The target is a DUF3861 domain-containing protein from Gammaproteobacteria: MQSETNQVKTGKSKGFRVIIEPIDAVGEMADQRLEFEVEDRENVFATVENIKAHTELDAQSATQLAVGLRILGPMMMQQRKHPLFVNFMPHFKDFMLNLKSTVKRGLGK

The starting design is a 76-residue minibinder: NVSEKEVEKIIEKVPEKYRDEVYELWFKMGDEEQLERLVKLINKNKKNPEKVEEILDKALNSLDAEEALEKLEKQQ

Here is the predicted structure of the unmutated complex.
Amino acid sequence: MQSETNQVKTGKSKGFRVIIEPIDAVGEMADQRLEFEVEDRENVFATVENIKAHTELDAQSATQLAVGLRILGPMMMQQRKHPLFVNFMPHFKDFMLNLKSTVKRGLGK
Amino acid sequence: NVSEKEVEKIIEKVPEKYRDEVYELWFKMGDEEQLERLVKLINKNKKNPEKVEEILDKALNSLDAEEALEKLEKQQ
């Protein structure tokens, strides 16, 4: 089995671990850290590369968008009737359809 | 915009164990007609859980909902 020119390696996991640490922190902030796990059928690393390649966002913005969506999206969908989310869900769907359309058009280029 | 109440009425037609995943797939469907077609496919195959899982996986991984639905419908 050969992989040509593809820098993203394939593999399988149950999801990903998120670690948030402050940048250049001093004082009380220097000891702050968050860590949690996200279960996800989708490969977040492939999602990052796909958005970077096909949306014309810069690499940092594409990474922030991809990772944020994999964390936030499934949680809101599972709690879609919660008062915080229920009226937002149709708008979130419109956003996601636009993103999918943008990526699809990028693939056809 | 389609109301969430209308979407839930359609989704409630499948067995409970599939409803959260079907809602996730609603985000890949362009309209209620495509969602209803997905629900119909699942219900036709609900006695075969492996086939239902295949339908859900193929729909989840598709970039084009209409193409995915057409292919799955031909396999019925």

The site combines a hydrophobic patch (target M77, M89, F92 and M96) with basic residues, including R41, R80, K93 and K100. Binder helix 2 lies across the patch, and helix 4 meets target R41. Structures and outcomes alike are computed, with no laboratory measurement behind them. Each trial edits the best binder so far, called the reference.

Trial 1 is K28R/E53N. Binder K28 sits near the like charge of target K100, and E53 forms a salt bridge with target R41. Benchmarked against the reference, the variant ranks about equally for predicted binding and is not kept. R28 pairs with target E42, while N53 hydrogen-bonds to R41, so one salt bridge may simply replace another.

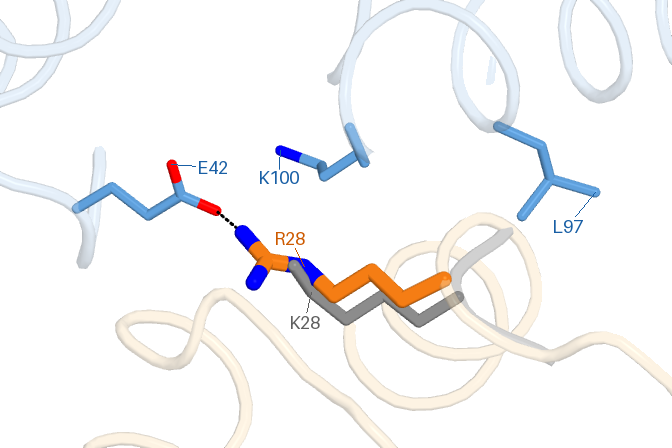
K28R is shown with target E42, L97 and K100, with the old side chain gray, the new one orange and target residues blue. Throughout, dashed lines are the polar contacts of just the one model drawn; the text counts only contacts that most of the models share.

Trial 2 is E4Q/E21Q/Y23D. E4 touches target M89 and P90, E21 pairs with target R41, and Y23 rests against target M77, R80 and M89. Versus the reference, the variant is predicted to bind far worse and is dropped. It cannot be placed reliably on the target. Exchanging an aromatic ring for a charge beside methionines is a plausible cause, though the edits are not separated.

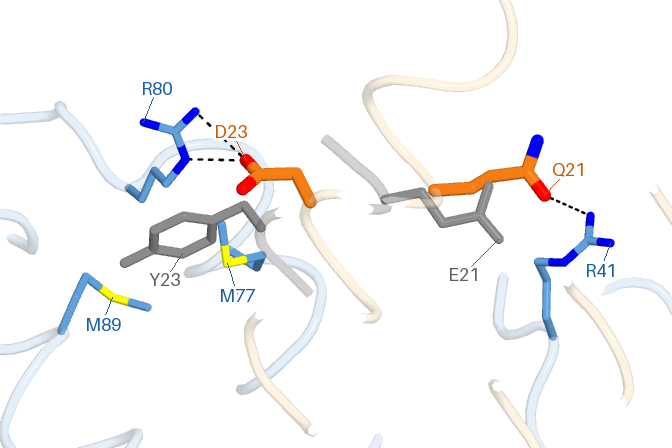
Y23D and E21Q are shown with target R41, M77, R80 and M89.

Trial 3, E21D, shortens a side chain that touches and pairs with target R41. The edit leaves a stronger predicted binder, which becomes the reference. D21 retains both interactions, binder E53 and N61 gain hydrogen bonds to R41, and D57 pairs with target K12. The shorter acid may hold R41 where helix 4 can engage it better.

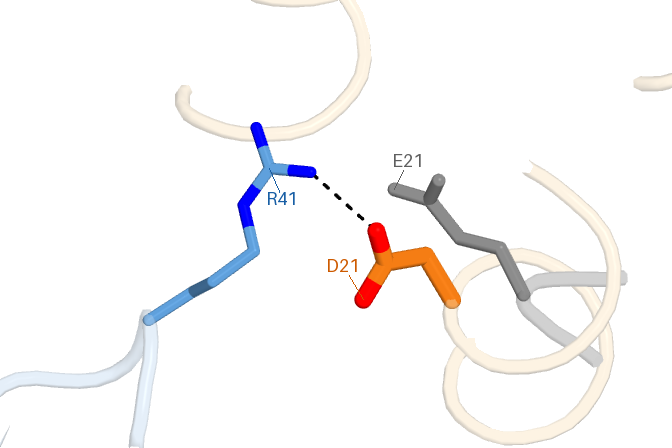
E21D is shown with target R41.

Trial 4, Y23F, removes the hydroxyl from the ring contacting target M77, R80 and M89. Benchmarked against the reference, it ranks far lower for predicted binding and is dropped. The binder shifts, F23 loses M89, and binder E8 no longer rests against target R80 and K81. The hydroxyl may help settle the pose of this particular design, although no specific bond accounts for that.

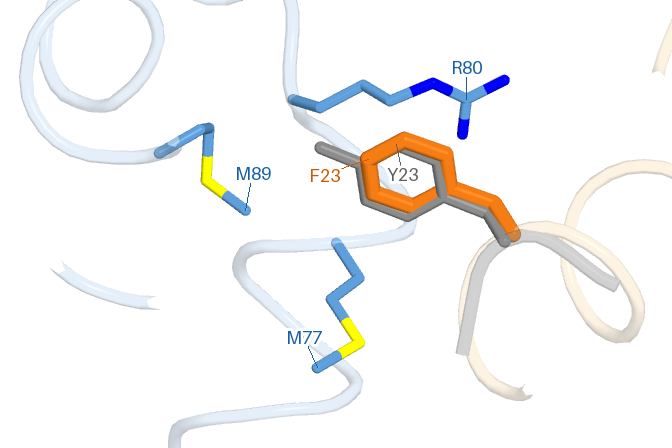
Y23F is shown with target M77, R80 and M89.

Trial 5 is E24N. E24 pairs with target R70 and touches M77, but also lies near the target's acidic D40 and E42. Versus the reference, E24N is expected to bind worse and is not kept. N24 retains only the M77 contact, and binder E53 and N61 lose hydrogen bonds to target R41. The R70 salt bridge apparently outweighs the nearby repulsion.

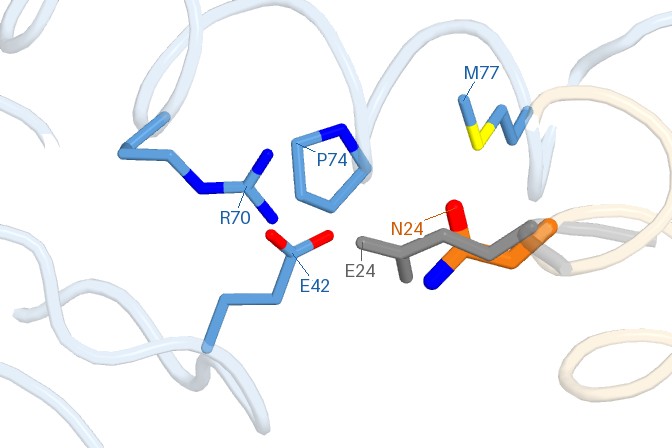
E24N is shown with target E42, R70, P74 and M77.

Trial 6 is K28T/G30E/L60H/L63I. K28 pairs with target E42 and has a backbone hydrogen bond to target K100. L60 and L63 touch target R41 and N50, respectively, while G30 has no stable partner. The edits leave a stronger predicted binder and are carried forward. H60 stays against R41, T28 and I63 only graze the target, E30 remains free, and binder D64 gains contact with target K104. Added negative charge may suit this basic site, but no single edit can be credited.

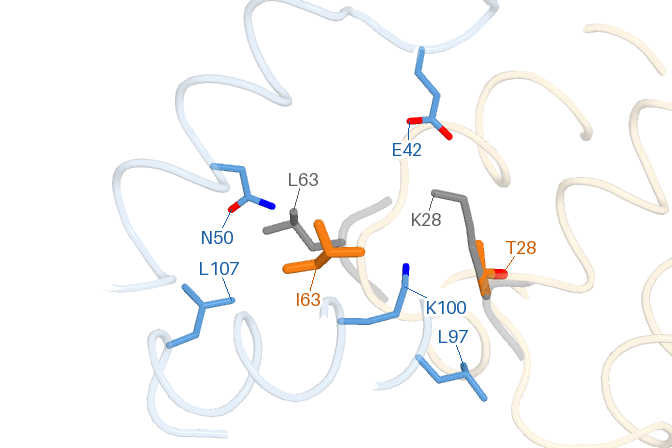
L63I and K28T are shown with target E42, N50, L97, K100 and L107.

Trial 7 is E24L/H60D. E24 engages target R70 and M77, and H60 lies against target R41. Benchmarked against the reference, the variant ranks far lower for predicted binding and is dropped. No dependable binding arrangement emerges. Leucine, like asparagine, cannot form the R70 salt bridge, which may explain part of the loss; D60 may also contribute.

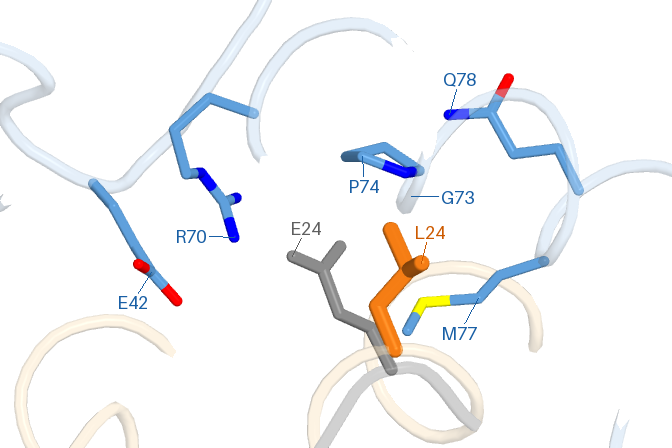
E24L, overlaid on the earlier design's pose, is shown with target E42, R70, G73, P74, M77 and Q78.

Trial 8 is F27M/E53N. F27 sits among target M77, M89, F92, K93 and M96, and E53 pairs with target R41. Versus the reference, the variant is predicted to bind better and replaces it. M27 keeps M77, F92 and K93, binder T28 reaches M96, and N53 hydrogen-bonds to R41. Flexible methionine may fit the patch more comfortably than a rigid ring. E53N brought no net gain alongside K28R, but neither trial isolates it.

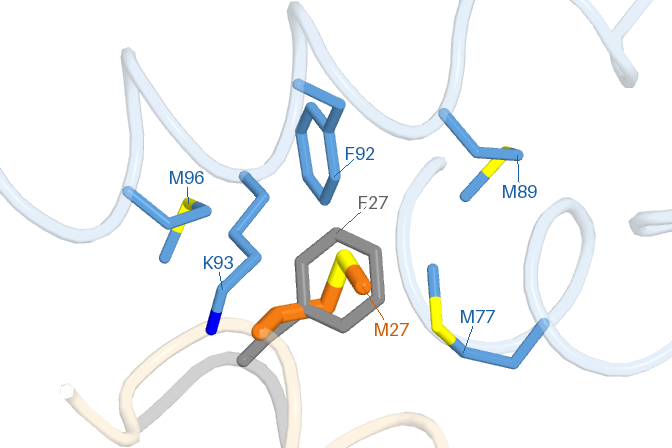
F27M is shown with target M77, M89, F92, K93 and M96.

Trial 9 is E8Q/R19E/D64L/E67D. E8 pairs with target R80 and touches K81, E67 pairs with target K109, and R19 and D64 brush target R80 and K104, respectively. The edits leave a weaker predicted binder and are discarded. L64 settles against K104, but Q8 and E19 make only marginal contact and D67 makes none that lasts. The lost salt bridges are a likely cost.

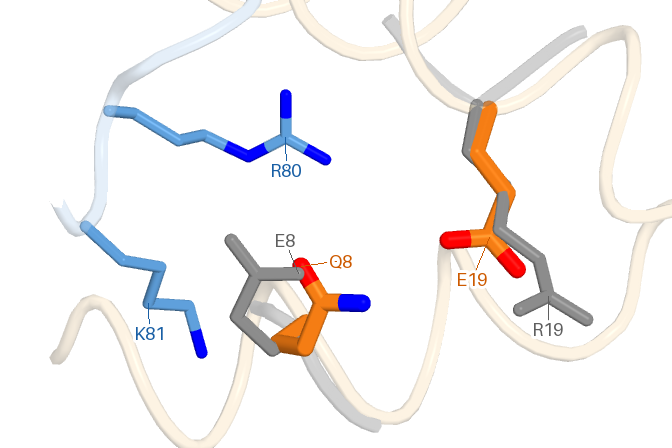
E8Q and R19E are shown with target R80 and K81.

Trial 10, K17E/E50D, changes residues with no persistent target contact. Benchmarked against the reference, the variant ranks about equally for predicted binding and is not kept. Neither new residue engages the target, which probably explains the tie. Binder D57 loses its salt bridge to target K12 at no evident cost.

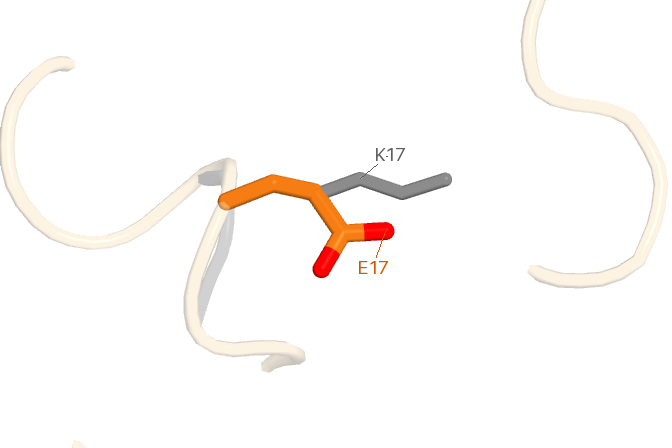
K17E is shown with no target residue near enough to draw.

Trial 11 applies Y23F to the current reference, where Y23 touches target M77 and R80. The variant is predicted to bind about equally well, and tyrosine stays. F23 keeps both contacts and adds target M89. The contrast with trial 4 suggests that the hydroxyl's value depends on the surrounding design, perhaps on position 27, one helical turn away.

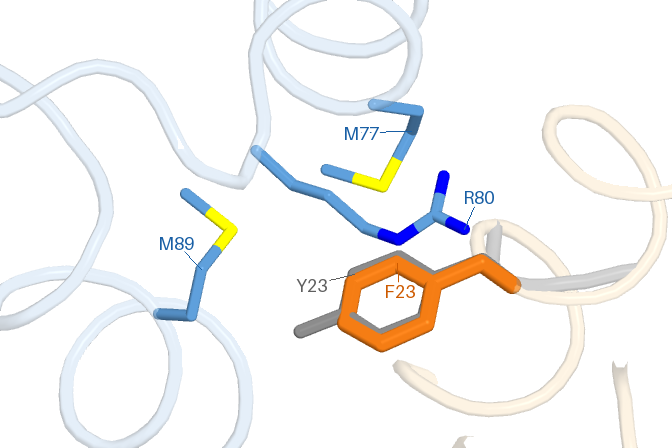
Y23F is shown beside target M77, R80 and M89.

Trial 12 is D20H/Y23R/L56K. D20 touches target Q78 and pairs with R80, Y23 contacts target M77 and R80, and L56 lies against target R41. The edits leave a far weaker predicted binder and are discarded. H20 lacks the salt bridge, while R23 and K56 put positive charges beside R80 and R41, respectively. Binder E24 also loses target R70. Repulsion from the arginines is a likely contributor.

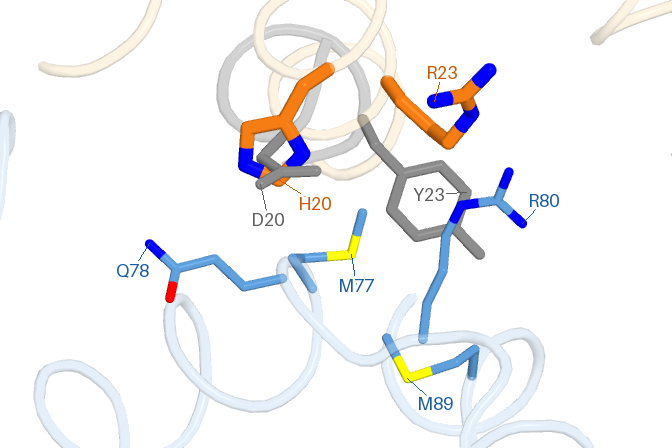
Y23R and D20H are shown with target M77, Q78, R80 and M89.

Trial 13 is E8Y/E67Q. E8 engages target R80 and K81, and E67 pairs with target K109. Benchmarked against the reference, the variant ranks lower for predicted binding and is dropped. Y8 touches R80 and K81 without a salt bridge, and Q67 disengages. As in trial 9, lost charge pairing may be responsible, but positions 8 and 67 again change together.

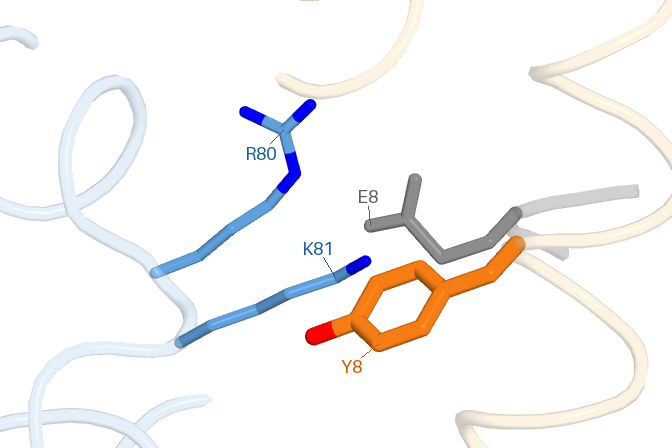
E8Y is shown with target R80 and K81.

Trial 14 is V14I/Q34D/E50D, at positions that make no lasting contact with the target. Versus the reference, the variant is predicted to bind better and is carried forward. The new residues also stay off the interface, while binder E30 now touches target L97. The contacts do not readily explain the gain; overall charge or internal packing may play a part.

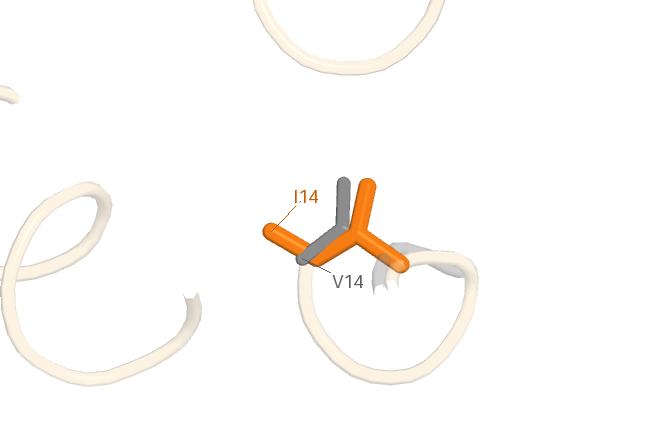
V14I is shown with no target residue near enough to draw.

Trial 15 is M27I/M29Y/D57Q. M27 contacts target M77, F92, K93 and M96, M29 has a backbone hydrogen bond to K93, and D57 pairs with target R41. The edits leave a far weaker predicted binder and are discarded. The binder repositions: I27 loses F92 and K93, Y29 disengages, Q57 meets R41 without a salt bridge, and E24 loses target R70. Branched isoleucine may fit the patch poorly, though any of the edits could drive the shift.

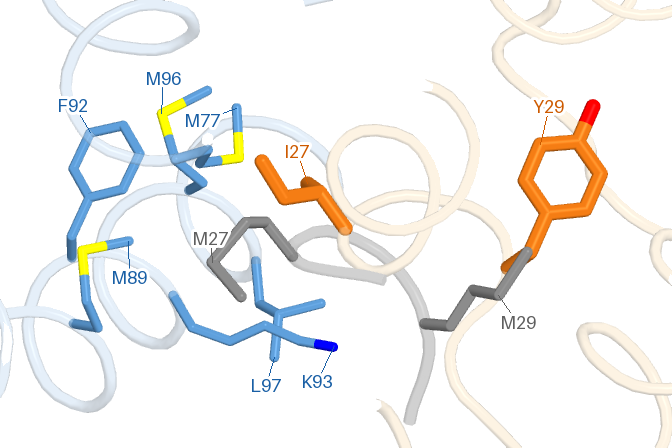
M27I and M29Y are shown with target M77, M89, F92, K93, M96 and L97.

Trial 16 is T28K/N53D/E66D. T28 has a backbone hydrogen bond to target K100, E66 pairs with that lysine, and N53 hydrogen-bonds to target R41. Benchmarked against the reference, the variant ranks lower for predicted binding and is dropped. K28 keeps the backbone bond, D53 trades hydrogen bonds for a salt bridge, and D66 loses K100. Binder I63 also leaves target L107. A shorter acid and an added positive charge near K100 may both be costly.

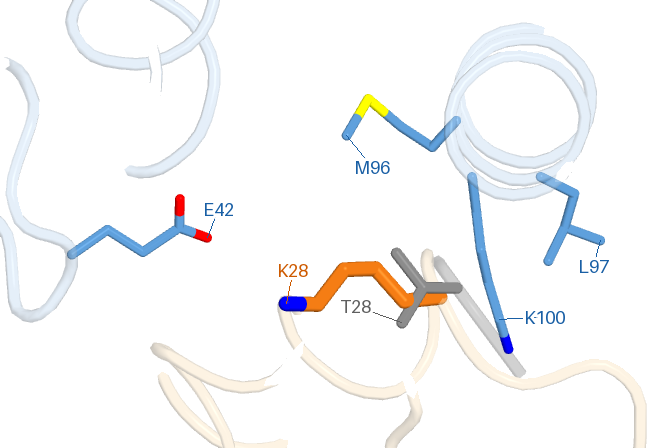
T28K is shown with target E42, M96, L97 and K100.

The best design overall comes from trial 14 and carries V14I/E21D/F27M/K28T/G30E/Q34D/E50D/E53N/L60H/L63I. It is predicted to bind far better than the start, with a confidently modelled interface.

Its sequence is: NVSEKEVEKIIEKIPEKYRDDVYELWMTMEDEEDLERLVKLINKNKKNPDKVNEILDKAHNSIDAEEALEKLEKQQ

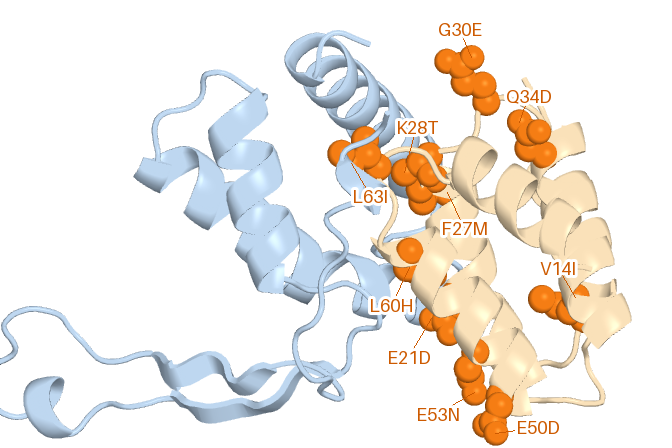
The final complex is shown with the target pale blue, the binder pale orange and side chains that differ from the start as orange spheres.

The predictions favor a hydrophobic centre surrounded by acidic and hydrogen-bonding side chains. At the centre, they favor an aromatic ring at binder position 23, most reliably tyrosine, against target M77 and R80. Methionine at 27 covers target M77, F92 and M96, while backbone hydrogen bonds from binder 26, 28 and 29 hold target K93 and K100.

Around that centre, they favor acids at binder 8 and 20 for target R80, at 24 for R70, and at 64 and 66 for the K100 and K104 region. Target R41 is best served by aspartate at 21, the only gain traced to a single edit, surrounded by binder N53, L56, D57, H60 and N61. The predictions argue against removing the acid at 24. Less directly, through combined edits, they also disfavor a charge at 23, positive residues beside the target's arginines, and neutralizing or shortening the outer glutamates at 8, 66 and 67.